Q: What surface does this minibinder cover on its target, a DUF2237 domain-containing protein from Chytriomycetaceae?

Target: MFSRRIIASLRAPTLPIRPPSKLTVNQHRYFALHRQSTMPNSHASTQLNVYGEPMSTCCTNPMTGFFRTGSCETDEVNDVGIHTVCVRITSAFLDHQKELGNDLKTPRKEFGFPGLKDGDRWCVCARRWKQSIDDGVVAKVILQSTHIKTLRVLGMSVQDLQQYSE

Starting binder: MSEELRRRLEEVARQLRPDMTREQLLRIVREFLEFAERQGASPLEMAQAQELIFQAAYRLGIFRRRQ

Folding the sequences together gives this model.
């Protein structure tokens, strides 16, 4: 049986699938003809930052983002870590994350991962960034490059995030 | 990360090929995640593993060929 945490993480955040029952024409199929078949290929659509604007690039050197586009883009199916927060990396943040089991500092040559260093920008898992904040280790965020999903995932408002803005 | 998960992660990395499509990569990643879940991996452990897989895929050019 699947772990409850993983199942909840992969299923629960999806948008309501139930169509507005009578307002749609039937829906025929509520888009049945098209919508689900394009999900993996529809990354062409613009994703929004916490301000509701088109999300800005986080960093291309190192190339970041779950899909390695340089922006903190995410999806409902594959990005289980919710890599939505564009963080200005500091040595203190890296050391803290490593102590918590999220080693972003050590190079892993077998994967071509060079390790992050002070001053890098990186799309960090939302819950990992929140752990750091909750423990008093503040790494600033670039809000124009931080995905709007972060608000829902962390239960924070834009105003809450602004106090950590760079 | 458990030794079993780490070993499977390294196996995934060895399966990656420069000519692989994004679709093939995502399928491999989903299979890995199902395995990791069966092994009791936490969501954060799985996210860390995905990070490494996608970095390897980026180095091989898999993401750069799709426009």

A: Mostly loops, where the target's Phe66, Phe111 and Phe113 lie among charged residues such as Arg68, Arg108 and Glu110. The binder's third helix supplies most contacts. All structures and binding changes here are computed, not measured.

Q: With the starting binder as the reference, is Ala56Ile affinity-enhancing, affinity-reducing or affinity-neutral?

A: Strongly affinity-reducing, by prediction. Ala56, on helix 3, rests against target Phe111, their backbones hydrogen-bonded. The variant cannot be placed reliably, but branched isoleucine probably prevents that close approach.

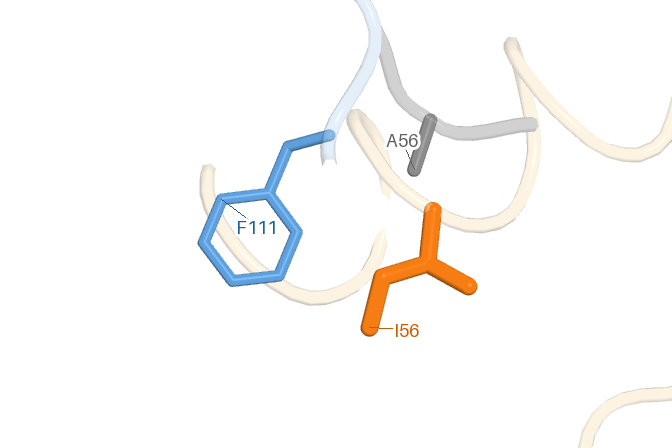
Ala56Ile beside target Phe111, with the old side chain gray, the new orange and target residues blue. Here and below, any dashes link polar atoms that lie close in one sampled model; the text counts only contacts that most of the models share.

Q: What affinity change is expected for Arg22Tyr/Leu44Trp/Phe54Trp/Ala56Trp?

A: A large decrease, with no dependable binding geometry. Binder Leu44, Phe54 and Ala56 ordinarily meet target Arg128, Phe66 and Phe111, respectively. Tryptophans may overcrowd this face, though no single mutation can be blamed.

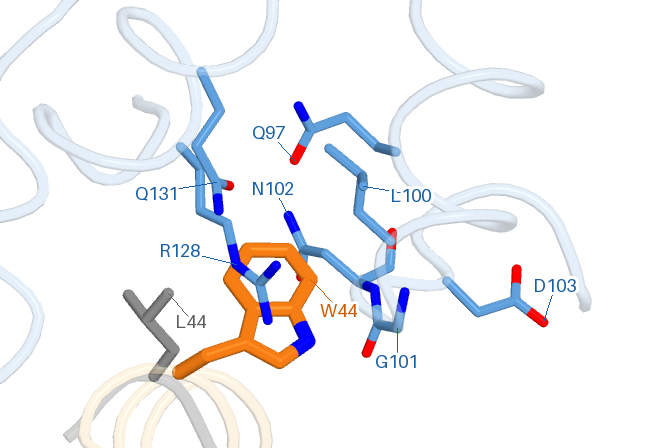
Leu44Trp overlaid on the reference pose, near target Arg128 and Gln131.

Q: Does Arg22Lys/Leu26Phe/Leu52Met/Gln55Val strengthen the binder's hold?

A: No, predicted binding gets much weaker, and the placement is uncertain. Among the replaced residues, Gln55 on helix 3 hydrogen-bonds to the target's Arg68 and Gly112 backbone. Valine's side chain can do neither, which may contribute.

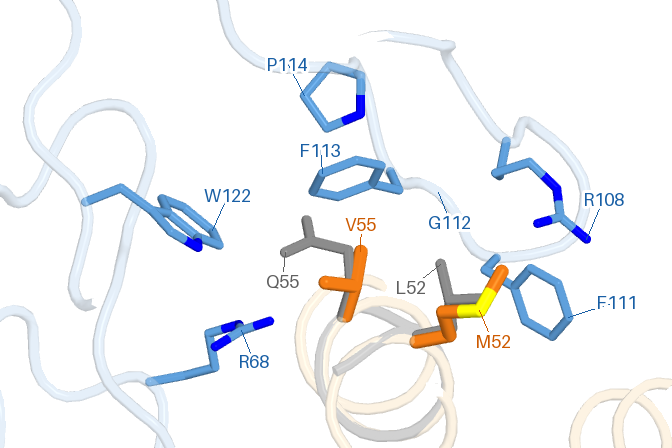
Gln55Val and Leu52Met overlaid on the reference pose, near target Arg68, Phe111 and Gly112.

Q: How does Gln55Glu alone stack up against the reference?

A: Behind it in predicted binding, with its contacts unresolved. Glutamate keeps glutamine's shape but loses the amide hydrogen-bond donor, which the target's Gly112 backbone probably needs.

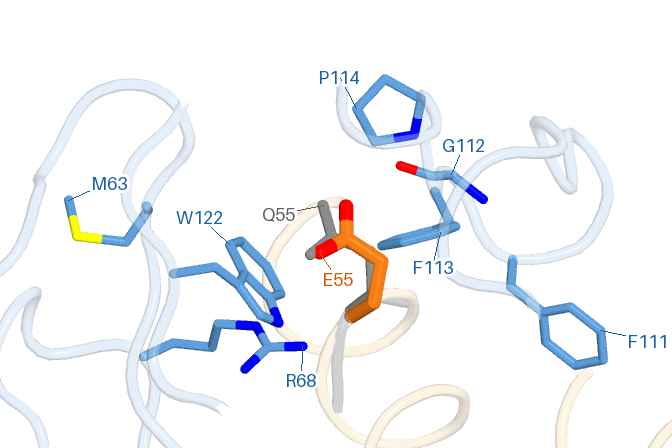
Gln55Glu overlaid on the reference pose, near target Arg68, Gly112 and Phe113.

Q: How would you categorise Glu37Gln/Ser42Asn/Gln50Glu/Gln55Glu?

A: As sharply affinity-reducing in the model, which finds no convincing arrangement. In the reference, binder Gln50 touches target Phe66 and hydrogen-bonds to the Asn78 backbone. Losing this amide too may compound the cost of Gln55Glu.

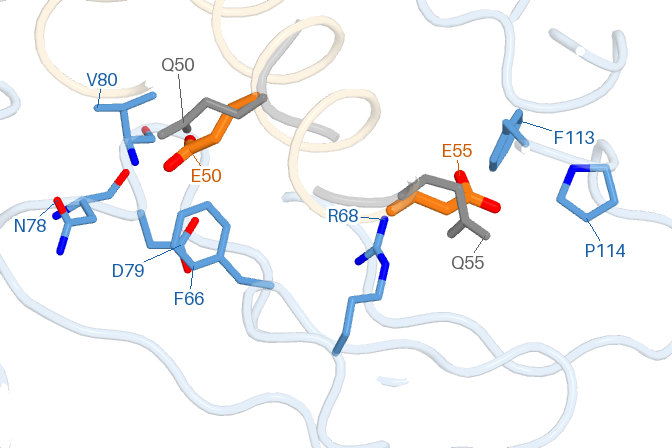
Gln50Glu and Gln55Glu overlaid on the reference pose, near target Phe66, Arg68 and Asn78.

Q: What should Tyr58Gly do to affinity?

A: A decrease is predicted. Binder Tyr58 lies against target Met63 and Arg68. The new contacts are unclear, but glycine presumably forfeits that packing and may loosen helix 3.

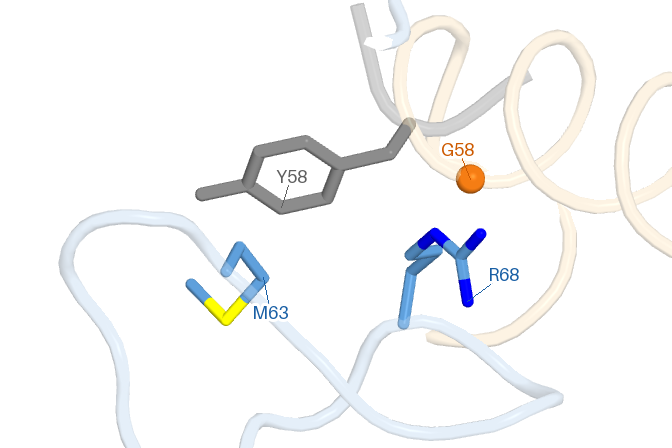
Tyr58Gly beside target Met63 and Arg68.

Q: Does Leu9Met/Met46Val/Gln55Leu/Arg59Asn tighten binding?

A: No, modelled binding weakens, with no trustworthy pose. The original residues contact target Phe111, Ile6, Gly112 and others. Leucine cannot reproduce binder Gln55's side-chain hydrogen bonds, one possible cause among several.

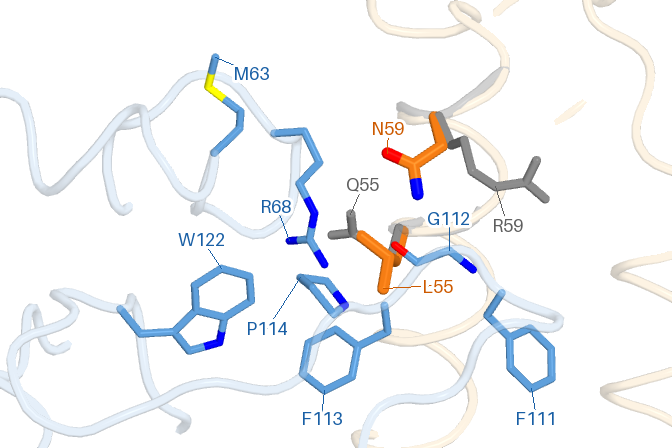
Gln55Leu and Arg59Asn overlaid on the reference pose, near target Arg68 and Gly112.

Q: Where does Glu37Asp stand against the reference?

A: Roughly level in predicted binding, so the reference stays. Glu37, on helix 2, hydrogen-bonds to the target's Ser3 backbone. The shorter aspartate keeps no lasting contact and the binder shifts, suggesting that bond is dispensable.

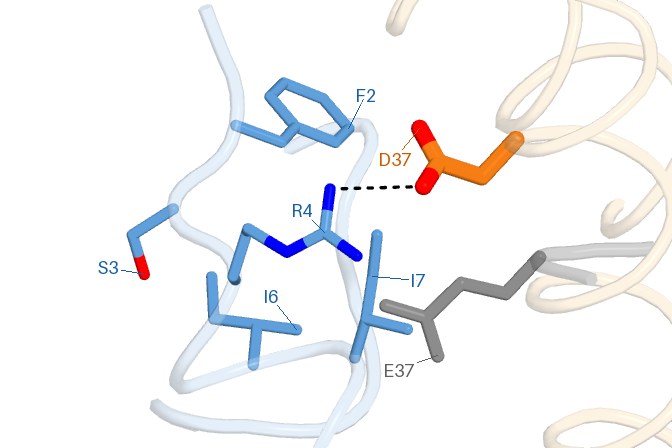
Glu37Asp with target Phe2, Ser3 and Arg4.

Q: Which affinity category fits Arg6Glu?

A: Strongly affinity-enhancing, as computed. Arg6, on helix 1, has no consistent partner, whereas glutamate forms a salt bridge with target Arg108. That attraction apparently outweighs the like charge of nearby target Glu110. This variant becomes the reference.

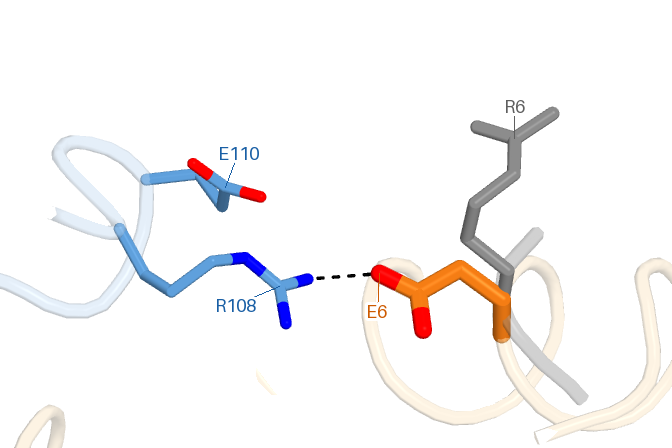
Arg6Glu with target Arg108 and Glu110.

Q: What is the expected affinity change for Glu6Asn/Arg66Tyr?

A: A decrease. Neutral asparagine only grazes target Arg108, while tyrosine in the binder's tail loses a marginal contact with target His43. The missing salt bridge is the likelier cause, and Glu6 stays.

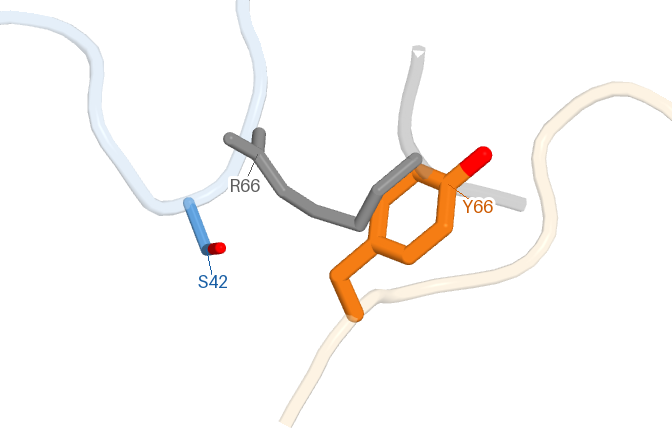
Arg66Tyr near target Ser42, with the reference binder overlaid on the variant's pose.

Q: Does Leu52Val/Phe54Tyr give a firmer hold?

A: No, predicted binding is far weaker, without a settled geometry. Binder Leu52 nestles against target Arg108 and Phe111, and binder Phe54 against target Phe66 and Phe67. Valine may fall short, or tyrosine's hydroxyl may suit the aromatic patch poorly.

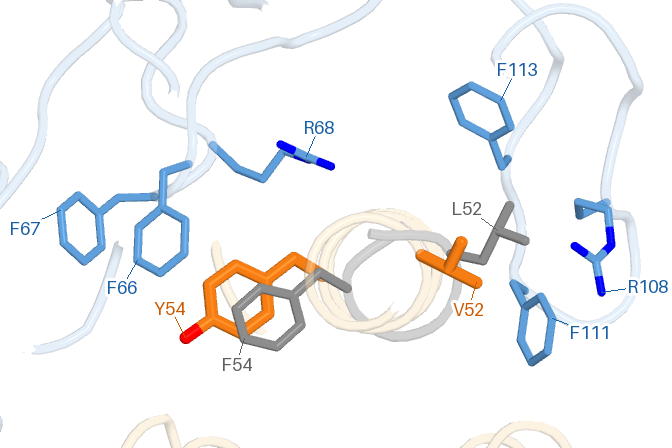
Leu52Val and Phe54Tyr with target Phe66, Phe67, Arg108 and Phe111.

Q: How does Glu10Leu/Pro43Ile compare with the reference?

A: Ahead of it in predicted binding. On helix 1, Leu10 replaces a negative charge near target Glu110 with packing against Glu110 and Phe111. On helix 3, Ile43 reaches target Val80, where proline has no stable contact. Either could help, and both enter the reference.

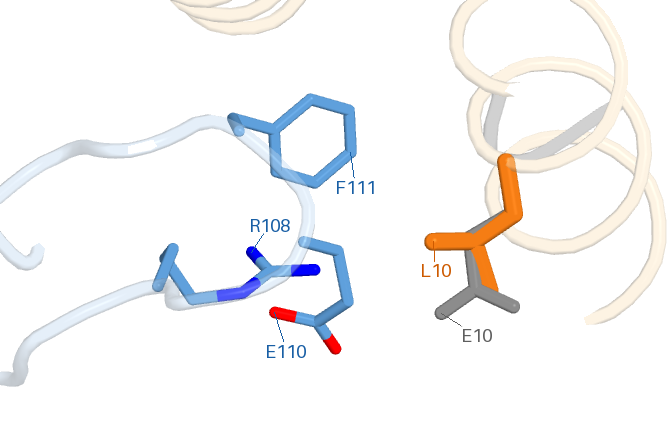
Glu10Leu with target Arg108, Glu110 and Phe111.

Q: Is Gln48Asp enhancing, reducing or neutral for affinity?

A: Greatly reducing, the prediction says. Gln48, on helix 3, only brushes target Gly101, Asn102 and Asp103, and the variant's position is uncertain, so contacts hardly explain the loss. Repulsion from Asp103 is one possibility.

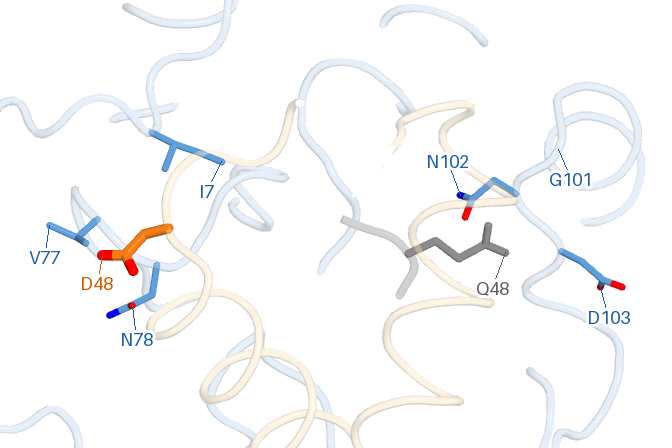
Gln48Asp overlaid on the reference pose, near target Gly101, Asn102 and Asp103.

Q: What change in affinity is expected from Phe54Met?

A: An increase, making this the reference. Methionine still meets target Phe66 and Phe67, but the binder shifts. Its Arg22 now reaches target Phe67, its Leu33 meets target Val80, and its Gln50 bonds to the target's Gly81 backbone, while its Glu51 loses a hydrogen bond to target Trp122. A flexible side chain may allow better seating.

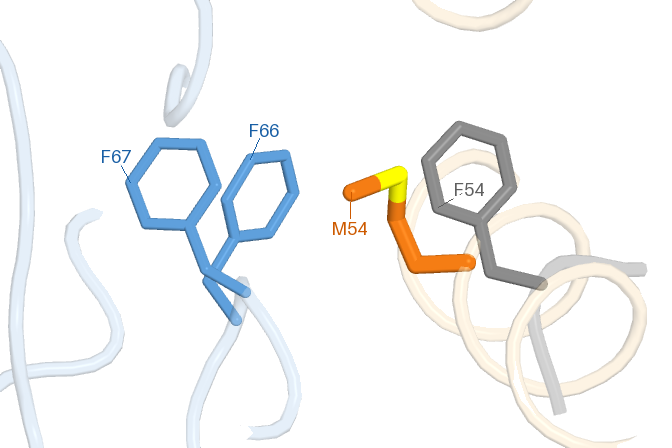
Phe54Met with target Phe66 and Phe67.

Q: Does Leu26Phe/Glu51Ser/Tyr58His/Phe63Leu strengthen binding?

A: Yes, modelled binding strengthens, and all four carry forward. Phe26, on helix 2, keeps contact with target Asn78 and adds Phe67. Binder Ser51 trades a salt bridge with target Arg68 for side-chain and backbone hydrogen bonds to it. Binder His58 and Leu63 keep their predecessors' partners, while Arg22 and Leu33 lose their packing. The added aromatic contact may help, but no mutation is isolated.

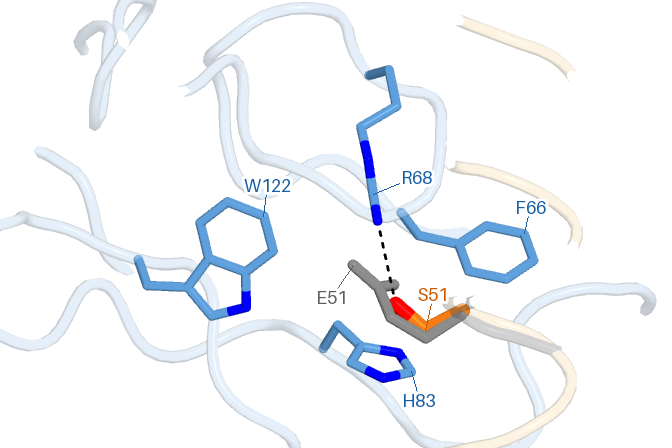
Glu51Ser with target Phe66, Arg68, His83 and Trp122.

Q: How does Ile43Tyr/Leu44Tyr/Ala47Gln/Ser51Tyr stack up against the reference?

A: Far behind in predicted binding, with no credible fit. In the reference, these helix 3 residues face target Val80, Arg128, Gly81 and Arg68. Every replacement is larger, so crowding is plausible.

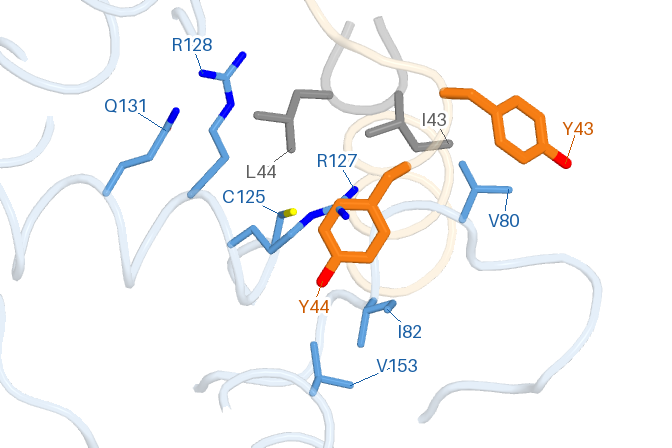
Leu44Tyr and Ile43Tyr overlaid on the reference pose, near target Val80, Arg127 and Arg128.

Q: Which design comes out best overall?

A: The one carrying Arg6Glu/Glu10Leu/Leu26Phe/Pro43Ile/Glu51Ser/Phe54Met/Tyr58His/Phe63Leu. It is predicted to bind far better than the start, with a confidently modelled interface.

Final binder: MSEELERRLLEVARQLRPDMTREQLFRIVREFLEFAERQGASILEMAQAQSLIMQAAHRLGILRRRQ

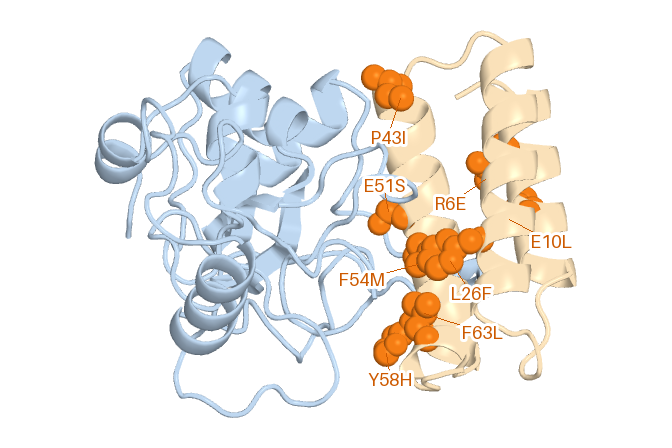
The final complex, with the target pale blue, the binder pale orange and side chains differing from the start as orange spheres.

Q: What does this target want from a binder?

A: Around target Arg108 and Phe111, the predictions favor an acidic residue at binder position 6, nonpolar side chains at 9, 10, 13 and 52, a small alanine at 56 and glutamine's amide at 55. Against target Phe66 and Phe67, they favor flexible methionine at 54, with binder Gln50 bonding to nearby backbone. Position 58 appears to need a side chain covering target Met63 and Arg68. Binder Leu10, Phe26, Ile43 and small, polar Ser51 have support only in combinations.

The predictions disfavor isoleucine at 56, glutamate at 55, aspartate at 48, glycine at 58, and several bulky replacements together along helix 3.